# A minibinder against a Frankia pyridoxamine 5'-phosphate oxidase domain protein

The starting design is a 66-residue, three-helix minibinder lying across the β-strands of its target, a Frankia protein with a putative pyridoxamine 5'-phosphate oxidase domain.

Target: MQRREQTMSAERRRRIAMDAEQLSAFLDGSAEMVVAYVNADGWPVGALAGAERHGEEITVAFVDPSGAAAEVGVGDAVCCVAEEGASYDEIRGAIVRGEVTTVATAAGRHRWTVRERNISSFDFAALADPGPGGAG

Starting design: MISRSIKLWLLIKTVSKLAKEGKKPKKPFVNVDEDEIKEVMEEMKNNPAFRKAAKLLDDLFDDFFN

Here is the predicted structure of the unmutated complex.
Amino acid sequence: MQRREQTMSAERRRRIAMDAEQLSAFLDGSAEMVVAYVNADGWPVGALAGAERHGEEITVAFVDPSGAAAEVGVGDAVCCVAEEGASYDEIRGAIVRGEVTTVATAAGRHRWTVRERNISSFDFAALADPGPGGAG
Amino acid sequence: MISRSIKLWLLIKTVSKLAKEGKKPKKPFVNVDEDEIKEVMEEMKNNPAFRKAAKLLDDLFDDFFN
């Protein structure tokens, strides 16, 4: 019985995940993402960043008035989260775990590249309209 | 407007998932004003559609981060 519950949860996650083509188009079109990471002092921090994807890397850009992001370095783990939706029923998004590959910082402005390592996605429209069976 | 509110909610949730159990981070939002955080929290209080979406996102984030 416990395995059946895990199977249904895993099945639900697969049903609402974007396929590879949808996910690629979604990420390529995402111009803003949440960026979050754990800084050198062990504190989690997050920012809203402009984003541009190229291949398997995402360039993020944001301002950092506090200076907390200055403690990120090449090789650090970061999480980037993209979403879009016209209504609360139709949100889709992707959660990207990656590593920083370049850092450029000047005058409190940051521009990082993040190499993608793990991506999970979701599309709530698949829950709200699972569609009729294929009896047609 | 919907996209920004959801992005801010995701910012809050992602940072919270990176925090160690039982700790609340100090100054975790690098470039988001406290007024914007307040507006998202007010929308959570006042908008049933937002609450429904936020709960679904919470469930997905719990699964994704463990």

Binder helix 1 runs from target Y88 and E83 toward target P44, and the following loop pairs its backbone with target G46. Helix 2 hydrogen-bonds to target Y88, while helix 3 covers target Y88, I95, F122 and F124.

Every structure and every verdict on binding here comes from prediction, not measurement. Each variant is built on the parent sequence, the best design so far, and residues belong to the binder unless marked as the target's.

## Helix 1, the loop and the C-terminus

The first variant is T14→A/P28→K. T14 in helix 1 rests against target A36 and C79, and P28 in the loop shares a backbone hydrogen bond with target G46. If both substitutions are made, the binder is predicted to bind better. A14 only grazes target A36, K28 keeps the bond, and K27 now reaches target S66. Losing proline may let the loop settle, but neither substitution is isolated. Both carry forward.

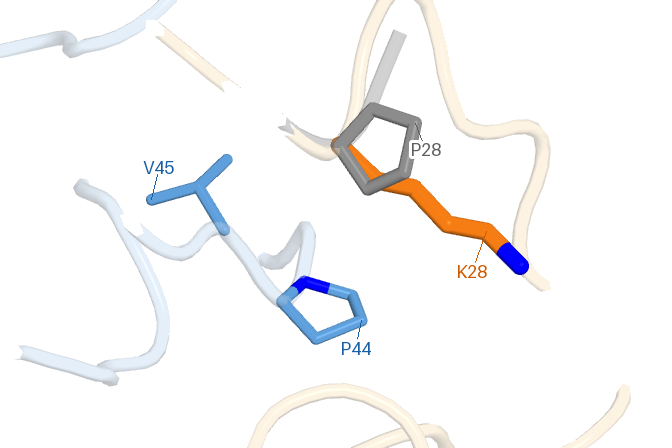
P28→K beside target P44 and V45, with the old side chain gray, the new one orange and target residues blue. Here and below, any dashes link polar atoms that lie close in one sampled model; the text counts only contacts that most of the models share.

I6→V/L11→P alters helix 1, where I6 meets target E83, Y88 and I91, and L11 covers target V34, G46 and A47. The modelled grip loosens sharply. V6 trades target E83 for G85, P11 touches target V34 and V81, and both L8 and V32 leave target L48. Proline probably distorts the helix, though valine may contribute.

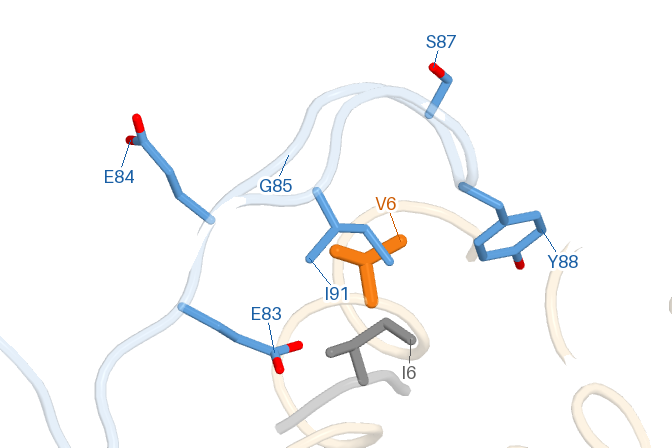
I6→V among target E83, G85, Y88 and I91.

F65→I replaces the ring at the end of helix 3 that lies against target C79. The prediction flags a possible affinity loss. I65 merely brushes target R97, suggesting that the shorter, branched side chain cannot span the gap.

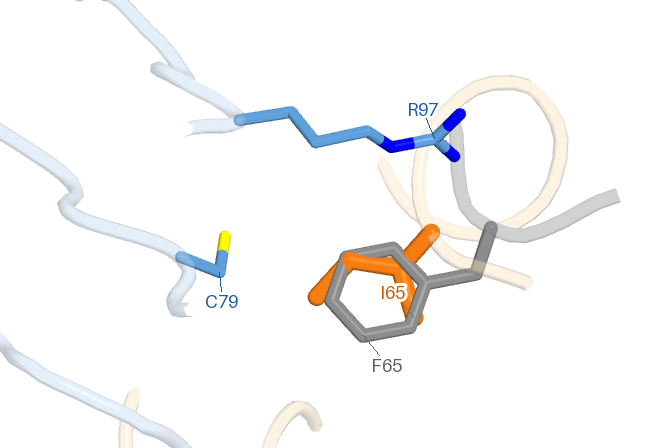
F65→I with target C79 and R97.

A19→L/N31→Q changes the loop. A19 grazes target P44, while N31 touches target A47 and hydrogen-bonds to the backbone of target L48. The pair is predicted to weaken binding greatly. L19 settles against target P44, but Q31 finds no lasting partner, and S3 loses its hydrogen bond to target E83. Glutamine may overshoot the backbone, or leucine may shift the binder.

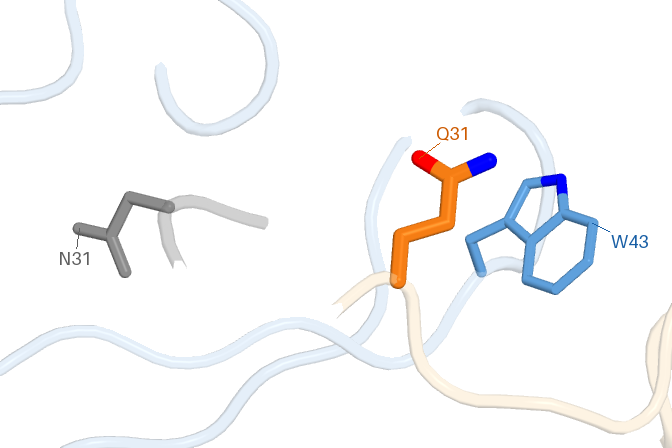
N31→Q with target W43, the old binder superposed on the new pose.

N31→M/F64→R removes that same amide, along with a helix 3 ring contacting target I95, R97, N118 and S120. In the calculation, this variant performs far worse than the parent sequence. It cannot be placed reliably, so there are no new contacts to read. Losing either the hydrogen bond or the aromatic packing could be responsible.

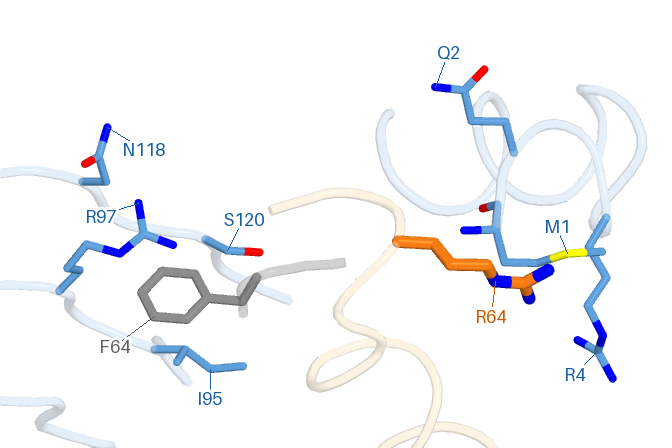
F64→R near target I95, R97, N118 and S120, overlaid on the parent's pose.

## The surface around target A36 and G46

L18→M changes the end of helix 1, where leucine sits on target A36, Y37 and V38. With methionine installed, the design is expected to be a superior binder. M18 keeps target A36 and Y37, gives up target V38, and extends to target A77, V78 and C79. Its longer, flexible side chain apparently bridges the two strands. M18 joins A14 and K28 in the parent sequence.

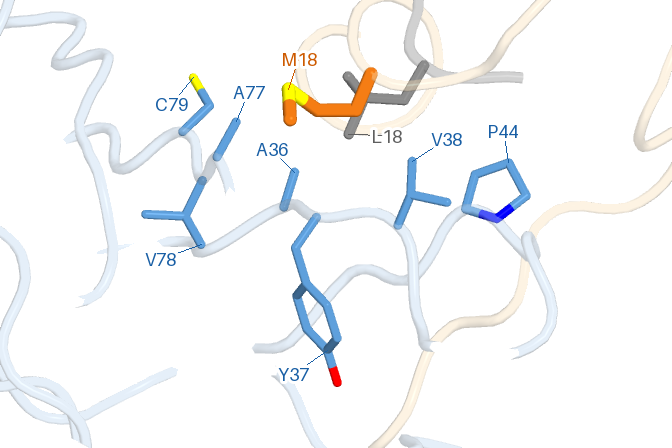
L18→M among target A36, Y37, A77, V78 and C79.

V15→A/V30→A trims two valines. V15 in helix 1 contacts target A36, P44 and V45, and V30 in the loop contacts target A47, F62, D64 and A69. With both trimmed, the binder is predicted to bind worse. A15 retains only target P44, while A30 keeps its backbone bond to target G46 but loses target F62 and A69. Reduced hydrophobic burial is the likely cost.

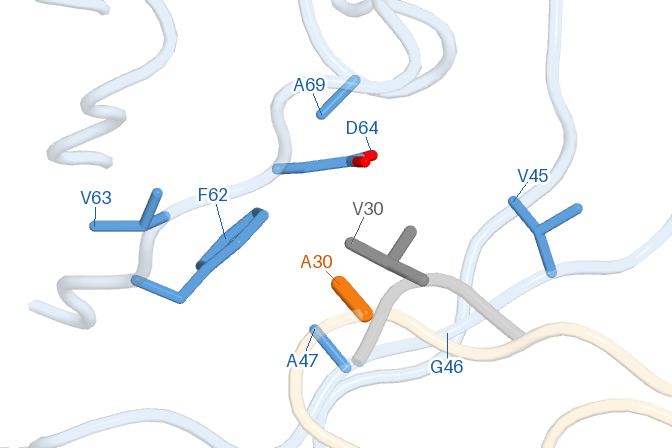
V30→A with target G46, A47, F62, D64 and A69.

## Helix 3 and the N-terminus

A49→E puts a charge where helix 3 leans on target Y88. The computed grip neither tightens nor loosens appreciably, so the parent sequence stays. E49 still meets the ring, probably with its carboxylate toward solvent.

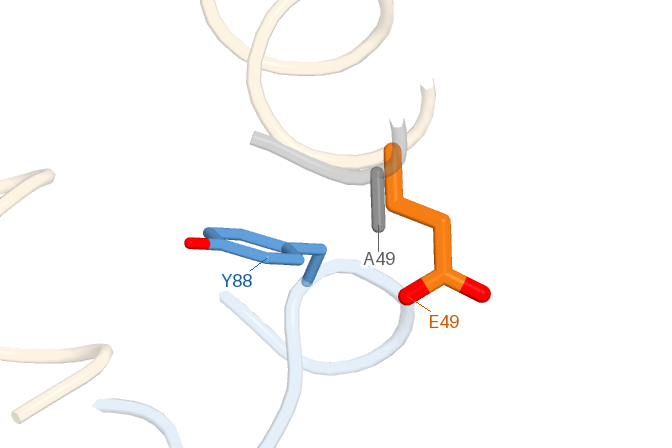
A49→E beside target Y88.

L60→I reshapes a helix 3 side chain lying against target R13, F122 and F124. The prediction suggests little or no effect on affinity. I60 has the same partners, so this patch seems to accept either branching pattern.

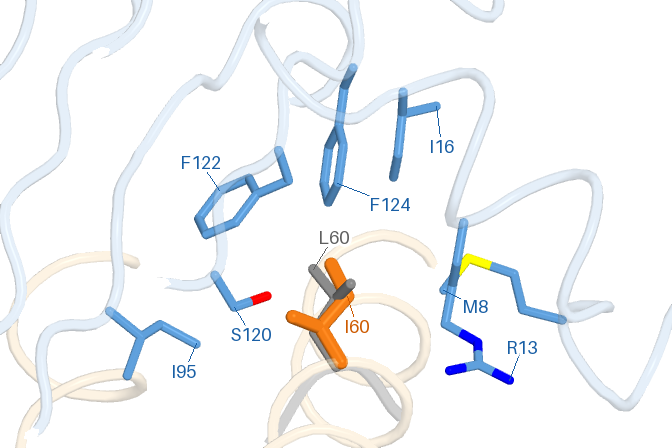
L60→I with target R13, F122 and F124.

R4→M removes a helix 1 charge that only skims target L48. The substitution leaves predicted binding essentially unchanged. M4 makes no persistent contact, as would suit a position on the margin of the interface.

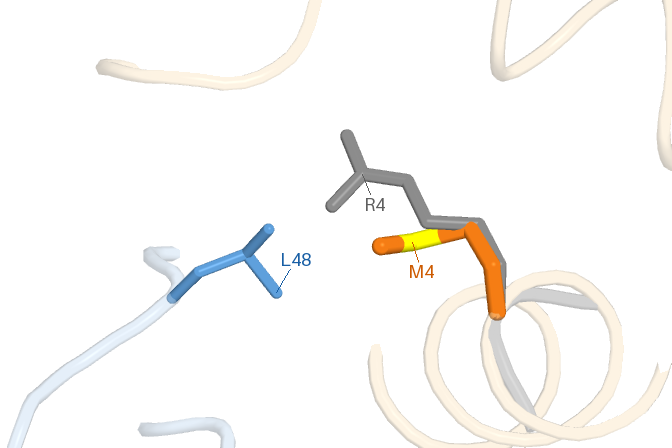
R4→M near target L48.

I6→E introduces an acid where isoleucine nestles among target E83, Y88 and I91. The modelled variant performs far worse than the parent sequence, and no dependable binding pose emerges. A carboxylate would probably be costly to bury here, especially beside the acidic target E83.

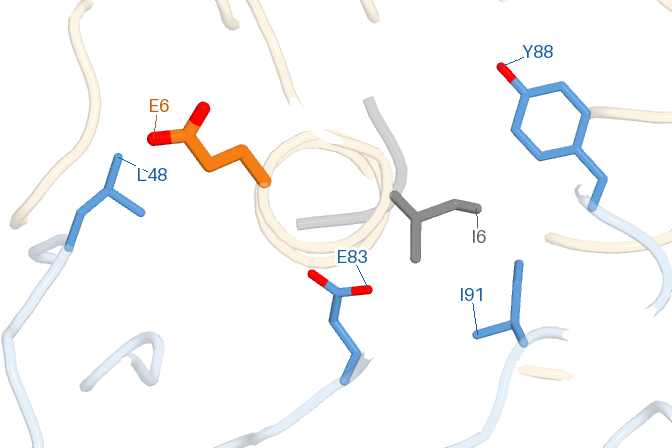
I6→E near target E83, Y88 and I91, overlaid on the parent's pose.

## Around target P44 and Y88

A19→S/F29→E makes the loop more polar. A19 rests on target P44, and F29 lightly touches target G46. With these installed, the design is predicted to be an inferior binder. S19 keeps its contact and E29 grazes target P44 and V45, but K24 leaves target G42 and W43. The loop may rearrange in response to either substitution.

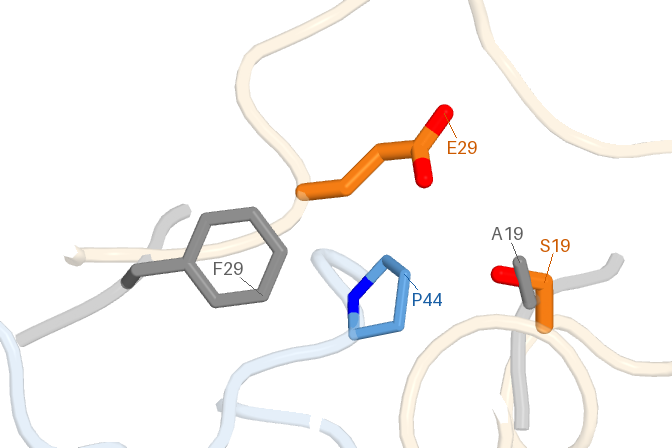
A19→S/F29→E with target P44, the old binder superposed on the new pose.

F50→L removes a helix 3 ring that presses against target Y88. If this substitution is made, the binder is expected to bind far worse. L50 has no stable hold on the target, which suggests that engaging the tyrosine takes phenylalanine's reach or aromatic surface.

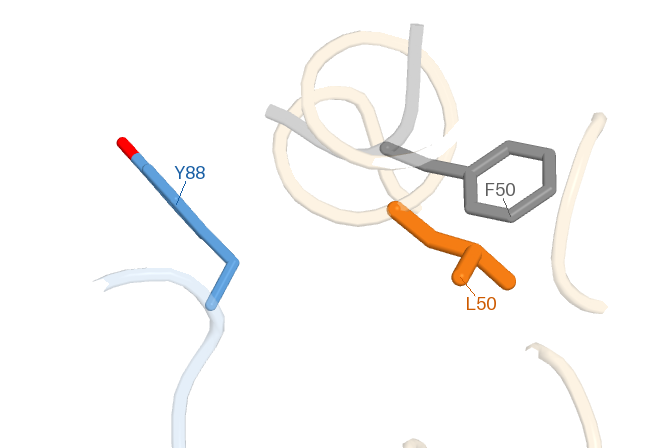
F50→L beside target Y88.

K24→R/L60→I changes a loop lysine lying on target G42 and W43, plus the leucine against target R13, F122 and F124. The predicted grip stays about the same. R24 hydrogen-bonds to the backbone of target G42 and touches target P44, while I60 keeps leucine's partners. The new bond may simply offset the lost tryptophan contact.

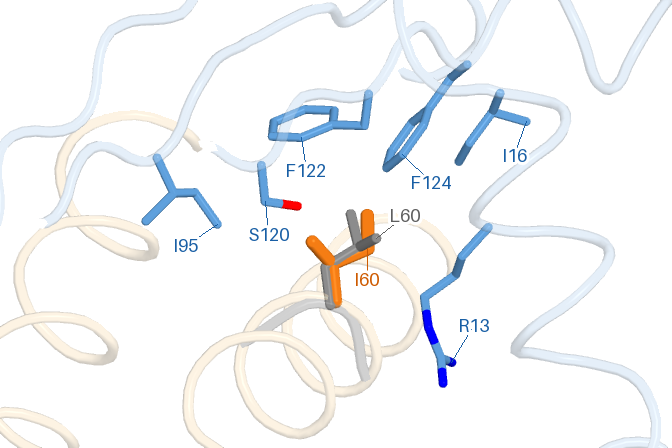
L60→I among target R13, I16, F122 and F124.

K24→R/A49→E again replaces the lysine on target G42 and W43, now together with the alanine on target Y88. The calculation flags no clear change in affinity. R24 bonds to the backbone of target D41 and retains target W43, and E49 stays on the tyrosine. Arginine's shifting partners suggest that it has no strongly preferred site.

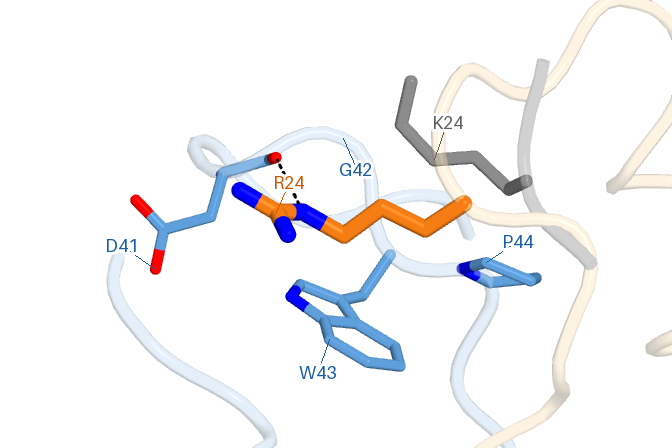
K24→R with target D41, G42, W43 and P44.

N47→L alters the loop before helix 3, where asparagine just reaches target Y88. This leaves computed binding much as it was. L47 makes similarly faint contact, so its added hydrophobic surface probably goes unused.

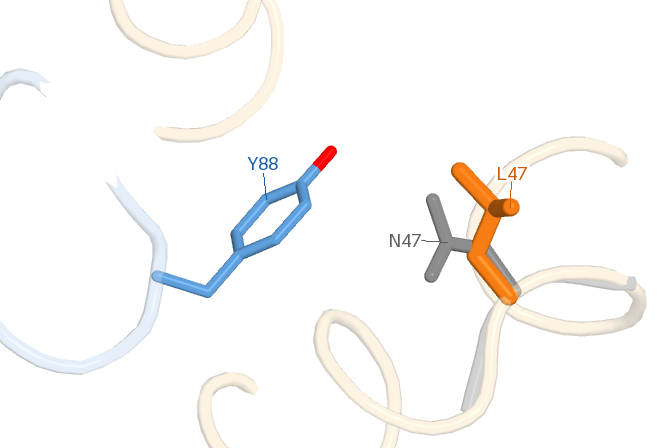
N47→L near target Y88.

In K28→Y/L57→M, the original lysine lies on target W43 with backbone bonds to target P44 and G46, and the helix 3 leucine meets target F122 and F124. The variant is predicted to perform on par with the parent sequence. Y28 and M57 preserve all these contacts. Position 28 plausibly works largely through its backbone, and methionine seems an adequate stand-in at 57.

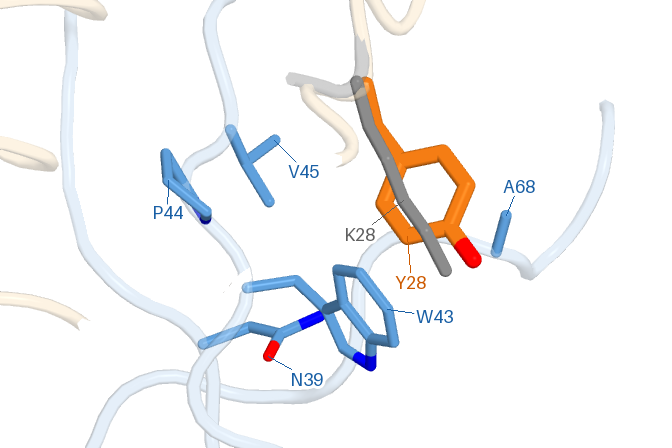
K28→Y with target W43, P44 and V45.

V15→A on its own shortens the helix 1 side chain covering target A36, P44 and V45. With alanine installed, the design is expected to be an inferior binder. A15 only skims those residues and target G46, and K24 and K28 both leave target W43. Valine's bulk probably fills this space, and its removal could explain at least part of the V15→A/V30→A result.

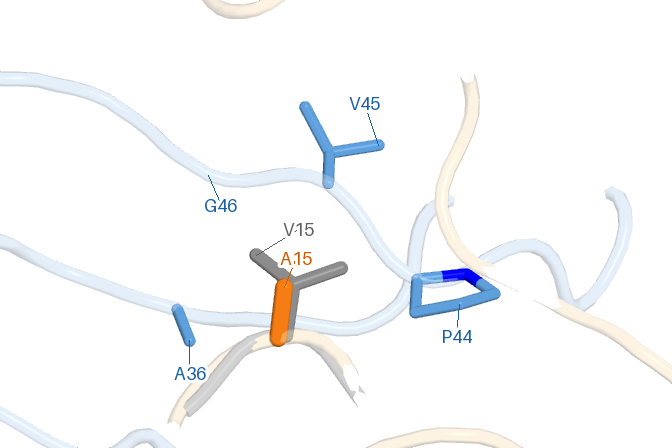
V15→A with target A36, P44, V45 and G46.

## The whole interface

The best design carries T14→A/L18→M/P28→K. It is predicted to bind far better than the starting design, and its interface is modelled with confidence.

Final design: MISRSIKLWLLIKAVSKMAKEGKKPKKKFVNVDEDEIKEVMEEMKNNPAFRKAAKLLDDLFDDFFN

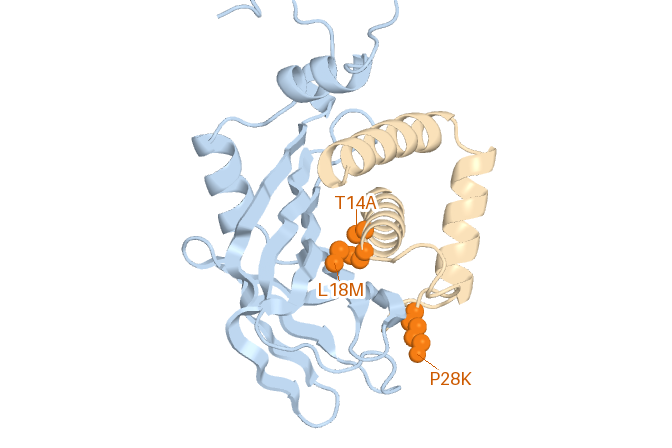
The final complex, with the target pale blue, the binder pale orange and the side chains from T14→A/L18→M/P28→K as orange spheres.

The predictions favor a binder that holds target Y88 with a hydrophobic I6 and an aromatic F50, and covers the strands with L11, V15 and a long, flexible M18. Nearby, S3 and K7 provide polar partners for target E83, though neither is varied here. The favored loop pairs its backbone with target P44 and G46, and helix 3 ends with the ring of F65 on target C79. The cases for L11, A14, K28, a nonpolar V30, a hydrogen-bonding N31 and an aromatic F64 rest on paired substitutions.

Target F122 and F124 appear to accept similar hydrophobic side chains at binder positions 57 and 60, and the substitutions tried at 4, 24, 47 and 49 make little predicted difference. The models argue against an acid at 6, smaller side chains at 15, 50 or 65, and probably proline within helix 1.